# Reading an antibody interface with acylphosphatase

The target is acylphosphatase from Enterobacteriaceae: MEKCVICWVYGQVQGVGFRYFTQQEAGRLGLRGYAMNLDDGSVEVVACGNDERVEKLLAWLKAARPAQRSG

The starting antibody Fv, numbered sequentially along each chain: VH: EVQLVQSGPELKKPGASVKVSCKASGYLSPADSINWVRQAPGQGLEWMGWIDVNTGKPTYADDFKGRFVFSLDTSVSTAYLQISSLKAEDTAVYYCERLAQYPNWGQGTLVTVSS VL: DIQVTQSPSSLSASVGDRVTITCITSTDIGYYLNWYQQKPGKVPKLLISGADYLQPGVPSRFSGSGSGTDFTLTISSLQPEDVATYYCLQYYDDILTFGQGTKVEIK

Computed backbone of the complex, before any changes:
Amino acid sequence: MEKCVICWVYGQVQGVGFRYFTQQEAGRLGLRGYAMNLDDGSVEVVACGNDERVEKLLAWLKAARPAQRSG
Amino acid sequence: EVQLVQSGPELKKPGASVKVSCKASGYLSPADSINWVRQAPGQGLEWMGWIDVNTGKPTYADDFKGRFVFSLDTSVSTAYLQISSLKAEDTAVYYCERLAQYPNWGQGTLVTVSS
Amino acid sequence: DIQVTQSPSSLSASVGDRVTITCITSTDIGYYLNWYQQKPGKVPKLLISGADYLQPGVPSRFSGSGSGTDFTLTISSLQPEDVATYYCLQYYDDILTFGQGTKVEIK
Repeated sequence: MEKCVICWVYGQVQGVGFRYFTQQEAGRLGLRGYAMNLDDGSVEVVACGNDERVEKLLAWLKAARPAQRSG
Repeated sequence: EVQLVQSGPELKKPGASVKVSCKASGYLSPADSINWVRQAPGQGLEWMGWIDVNTGKPTYADDFKGRFVFSLDTSVSTAYLQISSLKAEDTAVYYCERLAQYPNWGQGTLVTVSS
Repeated sequence: DIQVTQSPSSLSASVGDRVTITCITSTDIGYYLNWYQQKPGKVPKLLISGADYLQPGVPSRFSGSGSGTDFTLTISSLQPEDVATYYCLQYYDDILTFGQGTKVEIK
């Protein structure tokens, strides 16, 4: 089953490293999407694909960096 | 498939300026970042910094704070590297690289600074 | 800044040999390390992302391992087309650092 989620990650997350590692992990999980810096200092993460793999990415983001929201 | 095409080689004298362009084959997405990497002749790769397409904000490695300026013109899907007050030690190939799930590199631009 | 020490700086090996290249970082960077191959006169090519994820189209003789501060690129059976300089890149935060490179040659 496929789904798309959007979340906003806060903290010191707007460096190239956080967005690059997020895109690499999404790719490893076979997910589509992006990680984009917003003007308020957050990163918008969109991930689309298999339901279980989307949940793995979200859990990984929570473990690596501060709070996120699911859209 | 997005490709990065850089401007051609430059031969400059010390004290001059140069502007290297890096054009994306499509358009630069707000989620994109453009990294700049230097490689002096016979030397290793050196990360110079990056520019965020959405915010337009550059980040420079410490050694590249000053004479090196990153900029964007999103209307033509192009990132730029400008180097002012050129020195002989600026002689190098300069690469742009797009941050993505499958990163691409530009073909490199040789800048030669010689009196 | 996070320092990256790559070793050896160069090596010479025979076709079929197992080749090992290491990168050691000054601080724990998790798995945030890539390996690149640059053949003479060519642009760098991403081989391995996230310490151990082999990129599509890269021969299976290449592998990556490690986490934290110690990372290894292994070529299980060196081939003539593997003559290149290999670089690691740490991307843990917003300042990225390449290793110094390892030049690999055939005896």

All structures and outcomes here are computed predictions, judged at the binding interface, and none is measured.

## The heavy-chain loops and the VL aromatics

The first round puts tyrosine in place of VH Ser33, which hydrogen-bonds to target Arg19, and aspartate in place of VH Pro103, which rests against target Tyr20. The variant scores below its parent, the starting design. It has no reliable pose, so any reason is inference: a ring may crowd the arginine, or a carboxylate may sit badly against Tyr20.

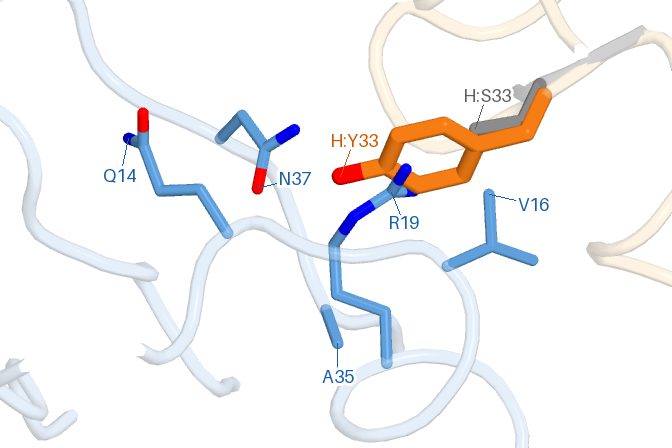
Tyrosine in place of VH Ser33, laid onto the parent's pose near target Val16 and Arg19, with the old side chain gray, the new one orange and the target blue. Each close-up shows one of several predicted models, with close polar atoms joined by dashes; the discussion ignores those that don't recur across predictions.

Round 2 brings leucine in place of VL Tyr32, isoleucine in place of VL Tyr91 and alanine in place of VL Asp94. Both tyrosines touch target Phe21, Tyr91 also covers Gly17 and Tyr20, and the aspartate grazes Gly15 and Val16. Predicted binding is weaker, and the placement uncertain. Removing both rings may leave too little surface against the target's aromatic helix.

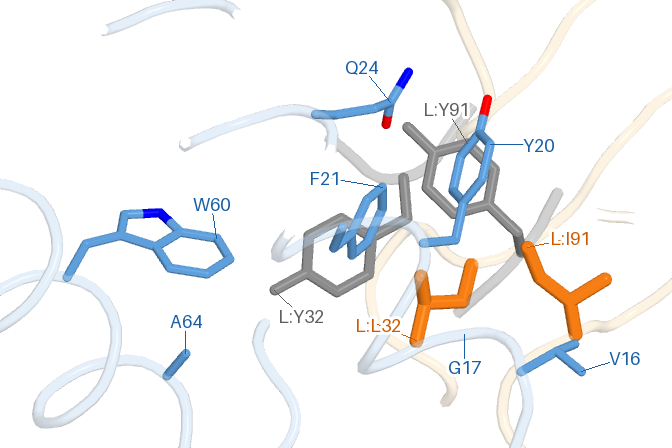
Leucine at VL 32 and isoleucine at VL 91, beside target Gly17, Tyr20 and Phe21.

Round 3 tries glutamine in place of VH Asn35, histidine in place of VH Asn54 and glycine in place of VL Asp94. Asn35 has no lasting contact, while Asn54 lies against target Met36 and hydrogen-bonds to the Asn37 backbone. This is a poorer predicted binder, with no settled pose. Histidine may fail to reproduce the amide's bond to the strand.

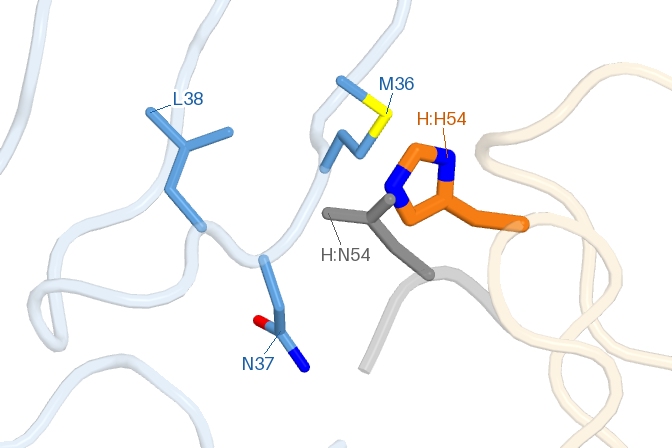
Histidine in place of VH Asn54, near target Met36, Asn37 and Leu38.

Round 4 sets aspartate in place of VL Tyr92, which has no regular partner, and proline in place of VL Leu96, which touches target Val16. Predicted binding is essentially unchanged, and the parent stays. Proline keeps the Val16 contact, and aspartate forms a salt bridge with target Arg69. An exposed ion pair may barely repay the cost of shedding water.

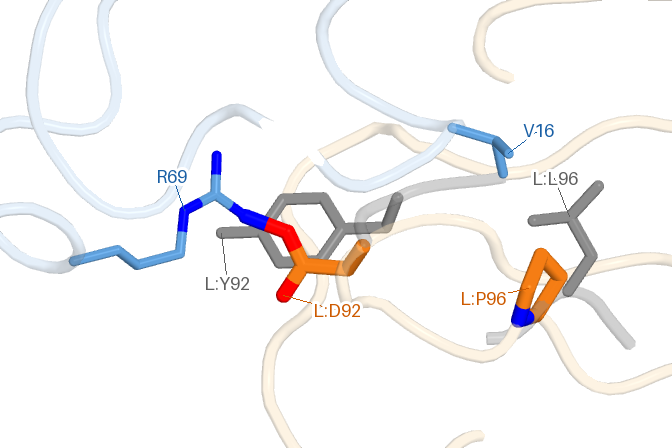
Aspartate at VL 92 and proline at VL 96, with target Arg69 and Val16.

## Along the target strand and helix

Round 5 combines threonine in place of VH Ala31, glycine in place of VH Asp52 and isoleucine in place of VL Leu96. The alanine meets target Tyr34 and Met36, the aspartate pairs with Arg19 and hydrogen-bonds to Asn37, and the leucine touches Val16. The result scores below the parent and cannot be placed reliably. Glycine supplies neither of the aspartate's polar interactions, a plausible cost.

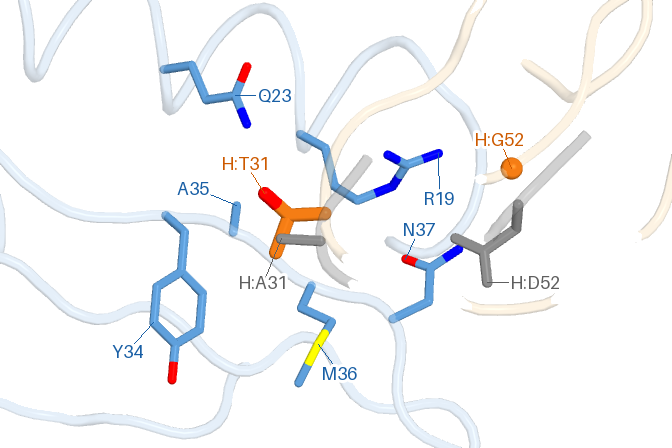
Threonine at VH 31 and glycine at VH 52, near target Arg19, Tyr34, Met36 and Asn37.

Round 6 has leucine in place of VH Ala31, methionine in place of VH Leu99 and histidine in place of VL Gln55. Leu99 lies against target Val16 and Tyr20, and Gln55 only brushes Gln24. Predicted binding is weaker, with no dependable pose. Both larger residues tried at VH 31 accompany losses, so room by the strand may be limited, though neither comes alone.

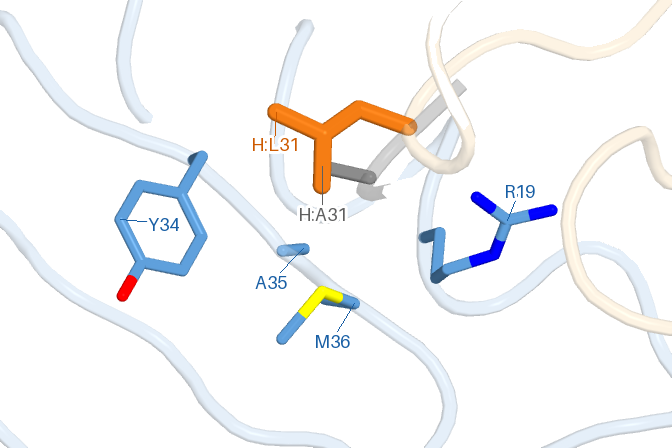
Leucine in place of VH Ala31, beside target Tyr34 and Met36.

Round 7 places aspartate at VH Ser33, the partner of target Arg19, and histidine in place of VL Ser49, a framework residue hydrogen-bonded to target Gln24. The variant is a poorer predicted binder whose position is unresolved. An acid near arginine looks reasonable, but aspartate may be too short, or histidine too bulky beside the helix.

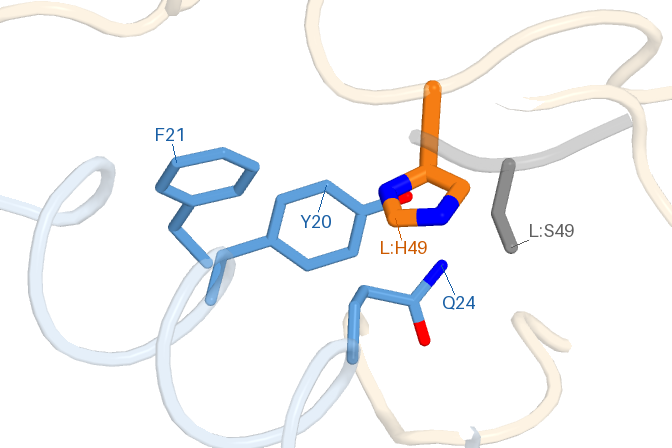
Histidine in place of VL Ser49, near target Tyr20, Phe21 and Gln24.

Round 8 uses leucine in place of VH Asn54, on the target strand, and tyrosine in place of VL Gln55, at the fringe of target Gln24. It scores below the parent, without a trustworthy pose. Leucine resembles asparagine in size but cannot hydrogen-bond through its side chain. The amide may therefore matter, although both variants at VH 54 carry other swaps.

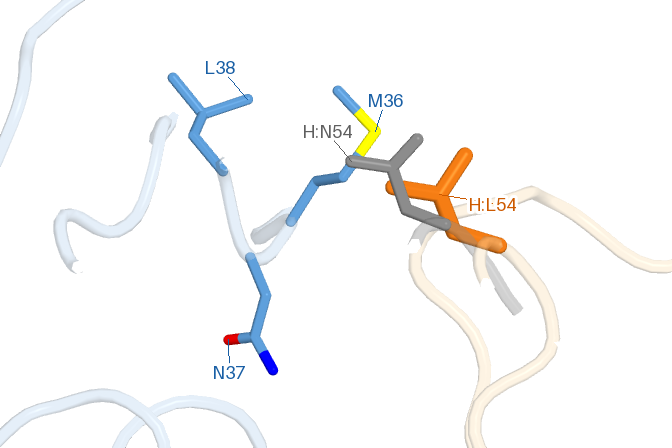
Leucine in place of VH Asn54, alongside target Met36 and Asn37.

## Around target Phe21 and Arg19

Round 9 introduces tryptophan in place of VL Tyr32, leucine in place of VL Tyr91 and arginine in place of VL Tyr92. The first two tyrosines share target Phe21, and the third has no persistent contact. Predicted binding is stronger, and this variant becomes the parent.

Trp32 spreads across target Gly17, Phe18, Phe21 and Ala64. Leu91 keeps its predecessor's contacts, while Arg92 just reaches Ala64 and Arg65. VL Ser49 now hydrogen-bonds to target Tyr20, and the VH Gln101 backbone to Gln23. Glycine leaves a helix surface open to a broad ring, so the indole is a likely contributor, though the swaps share the credit.

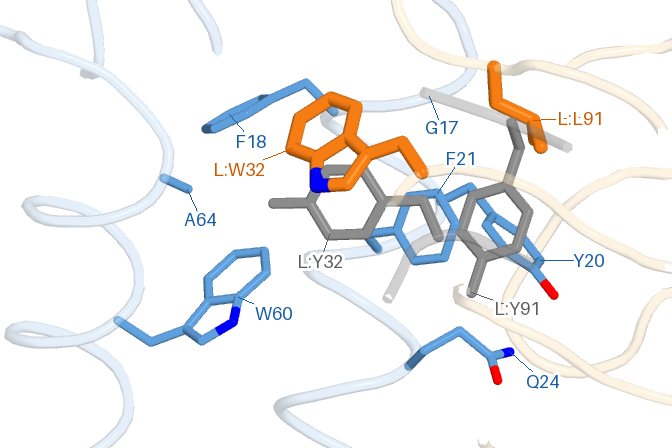
Tryptophan at VL 32 and leucine at VL 91, with target Gly17, Phe18, Tyr20 and Phe21.

Round 10 puts arginine in place of VH Ser33, aspartate in place of VH Thr55 and tyrosine in place of VL Ser49. In this parent, Ser33 only skims target Val16 and Arg19, Thr55 skims Asn37 through Asp39, and Ser49 bonds to Tyr20. Predicted binding is far weaker, and no pose is convincing. Like charges may meet at both Arg19 and Asp39, and a ring again may not fit at VL 49.

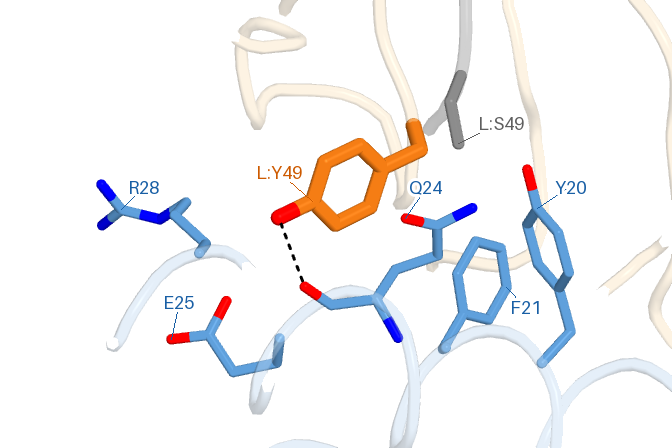
Tyrosine in place of VL Ser49, near target Tyr20, Phe21 and Gln24.

Round 11 brings glutamate in place of both VH Asp32 and VH Ser33, each in faint contact with target Arg19. The variant is a better predicted binder and is carried forward. Glu32 remains marginal, but Glu33 lies against target Val16 and forms a salt bridge with Arg19. VL Tyr31 also gains contact with target Phe21. Glutamate seems to offer a combination of reach and charge that tyrosine, aspartate and arginine lack here.

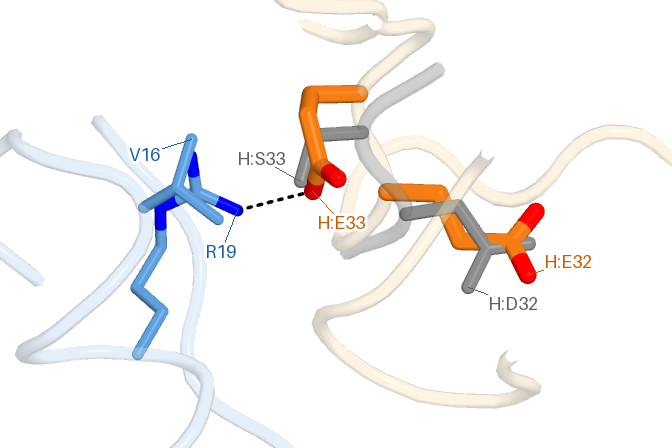
Glutamates at VH 32 and 33, with target Val16 and Arg19.

Round 12 tests glycine in place of VH Asp52, now bonded to target Asn37, and phenylalanine in place of VH Leu99, against Val16 and Tyr20. It scores below the parent. Phenylalanine keeps both neighbours, but glycine loses the strand and the pose shifts. VH Pro30 leaves target Met36 and VH Thr55 leaves Asn37 and Asp39, while VL Leu91 gains a backbone hydrogen bond to Gly17. A missing anchor or a bulkier ring could drive the movement.

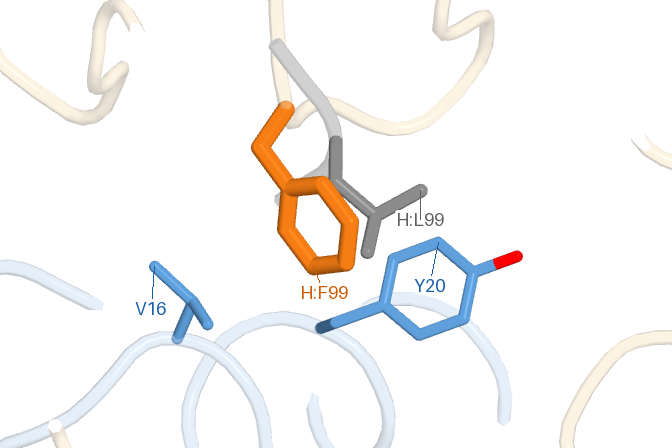
Phenylalanine in place of VH Leu99, beside target Val16 and Tyr20.

## The rim and the light-chain loops

Round 13 has aspartate in place of VH Glu32, histidine in place of VH Tyr102 and serine in place of VL Tyr53. Glu32 grazes target Arg19, Tyr102 has no stable contact, and Tyr53 brushes Gln24 and Arg28. Predicted binding is stronger, making this the parent. The restored aspartate stays marginal, and neither other newcomer holds the target. VH Ala100 gains target Tyr20 while VH Ala31 loses Met36, but these contacts do not clearly explain the gain.

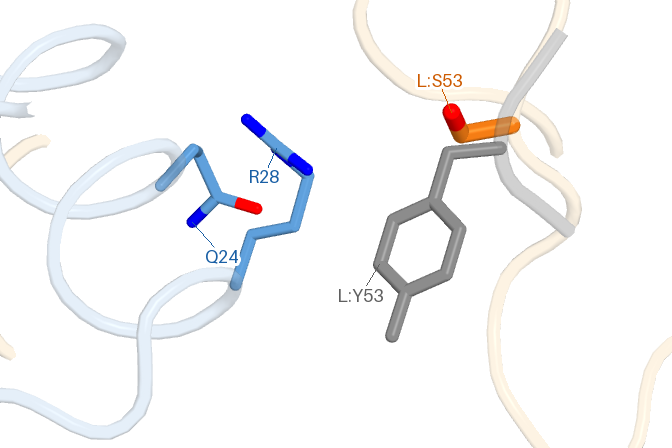
Serine in place of VL Tyr53, near target Gln24 and Arg28.

Round 14 sets serine in place of VL Ile29, which has no steady target contact, and isoleucine in place of VL Tyr31, which touches target Phe21 and Arg69 and hydrogen-bonds to Trp60. This is a poorer predicted binder. Ile31 hardly reaches Phe21 and Ser29 finds no partner, although VH Ala31 regains target Met36. Losing tyrosine's ring and hydroxyl is the likeliest cost.

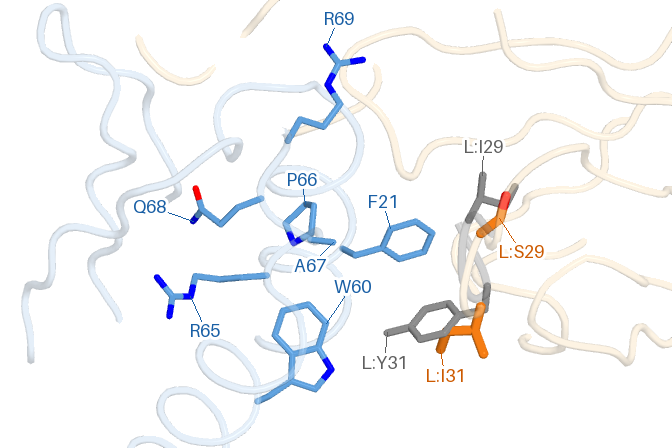
Serine at VL 29 and isoleucine at VL 31, with target Phe21, Trp60 and Arg69.

Round 15 combines glutamate in place of VL Asp28, proline in place of VL Ile29 and valine in place of VL Gly50. Only the glycine touches the target, lightly, at Phe21. The variant scores far below the parent and has no credible pose. Proline may distort the loop bearing VL Tyr31 and Trp32, or valine may crowd target Phe21.

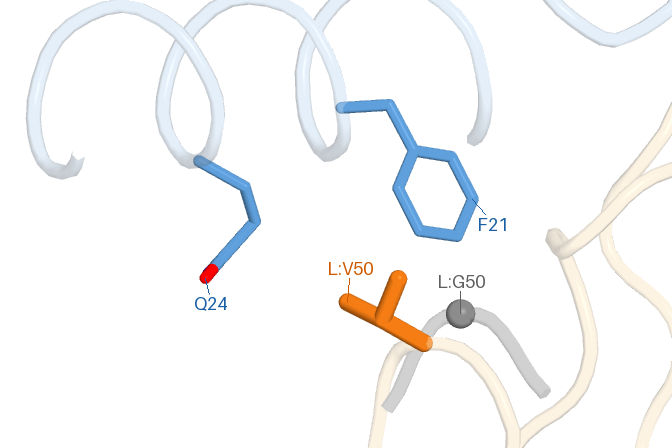
Valine in place of VL Gly50, near target Phe21 and Gln24.

Round 16 tries histidine in place of VH Asn35, now grazing target Val16, arginine in place of VL Ile29 and alanine in place of VL Gly50. Predicted binding is far weaker, with the pose again uncertain. Ile29 may support its loop from within, and position 50 may lack room even for a methyl group. The round cannot separate these from the histidine's effect.

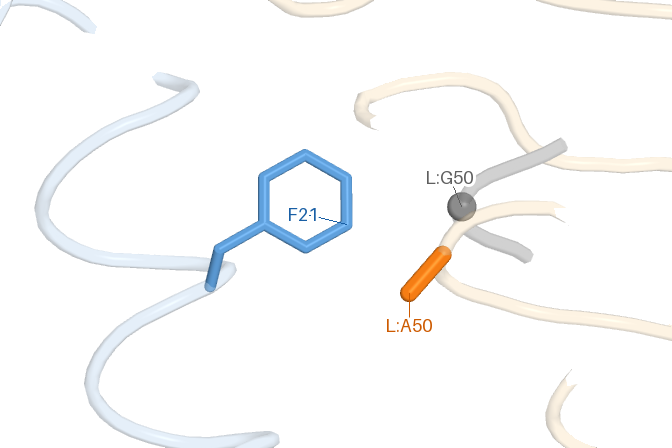
Alanine in place of VL Gly50, beside target Phe21.

## The Val16 and Phe18 surfaces

Round 17 puts glutamate in place of VH Trp50, which covers target Gln14 and Val16, and isoleucine in place of VH Leu99, against Val16 and Tyr20. The variant scores above the parent and replaces it.

Glu50 still touches Val16, and Ile99 keeps both neighbours. VH Asp52 recovers its salt bridge to target Arg19 and VL Trp32 gains Trp60, while VH Ala100 and VL Leu91 lose Tyr20. A slimmer, acidic residue may let the loop settle around the arginine, but isoleucine could contribute too.

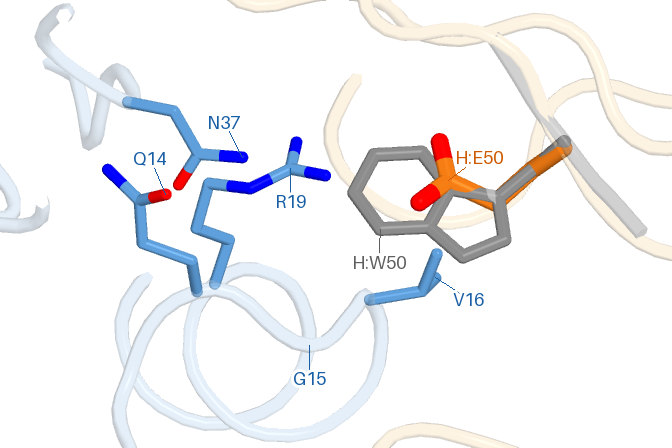
Glutamate in place of VH Trp50, with target Gln14, Val16 and Arg19.

Round 18 returns to tyrosine in place of both VL Trp32 and VL Arg92. The tryptophan spans target Gly17, Phe18, Phe21 and Trp60, and the arginine grazes Ala64. Predicted binding is weaker.

Tyr32 keeps Gly17 and Phe21 and bonds to the Ala64 backbone, but gives up Phe18 and Trp60. Tyr92 meets target Pro66 and Ala67, bonding to the latter's backbone. Meanwhile, VL Tyr31 loses its hydrogen bond to target Trp60, and VL Asp94 its bond to Gly15. The new contacts apparently do not make up for these losses.

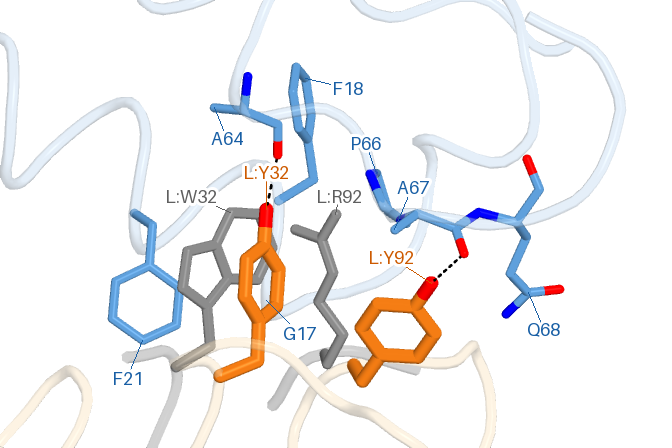
Tyrosines at VL 32 and 92, with target Phe18, Phe21, Ala64 and Ala67.

## What the target asks of a binder

The best design comes from round 17 and retains swaps from rounds 9, 11 and 13. It is a far better predicted binder than the start, with a confidently modelled interface.

Its sequence is: VH: EVQLVQSGPELKKPGASVKVSCKASGYLSPADEINWVRQAPGQGLEWMGEIDVNTGKPTYADDFKGRFVFSLDTSVSTAYLQISSLKAEDTAVYYCERIAQHPNWGQGTLVTVSS VL: DIQVTQSPSSLSASVGDRVTITCITSTDIGYWLNWYQQKPGKVPKLLISGADSLQPGVPSRFSGSGSGTDFTLTISSLQPEDVATYYCLQLRDDILTFGQGTKVEIK

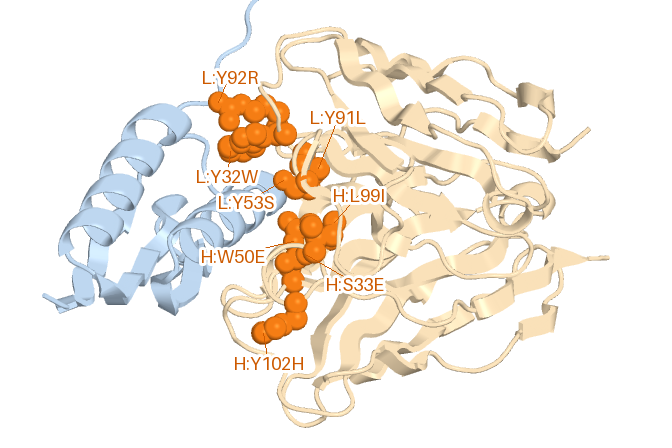
The whole final complex, with the target pale blue, the binder pale orange and side chains that differ from the start as orange spheres.

The predictions favor acids around target Arg19: a long glutamate at VH 33 and aspartate at VH 52, which also holds Asn37. Asparagine at VH 54 bonds to the same strand's backbone. Target Val16 suits aliphatic packing from VH Ile99 and VL Leu96, joined by VH Glu33 and Glu50.

On the helix, they favor a broad tryptophan at VL 32 over target Gly17, Phe18 and Phe21, with leucine beside it at VL 91. Tyrosine at VL 31 links Phe21 and Trp60, and a small serine at VL 49 bonds to Tyr20.

They weigh against positive charge facing Arg19, removing the polar groups at VH 52 and 54, enlarging VH 31, VL 49 or VL 50, and replacing VL Ile29. Because every round changes several residues, these preferences are inferences from combinations of swaps.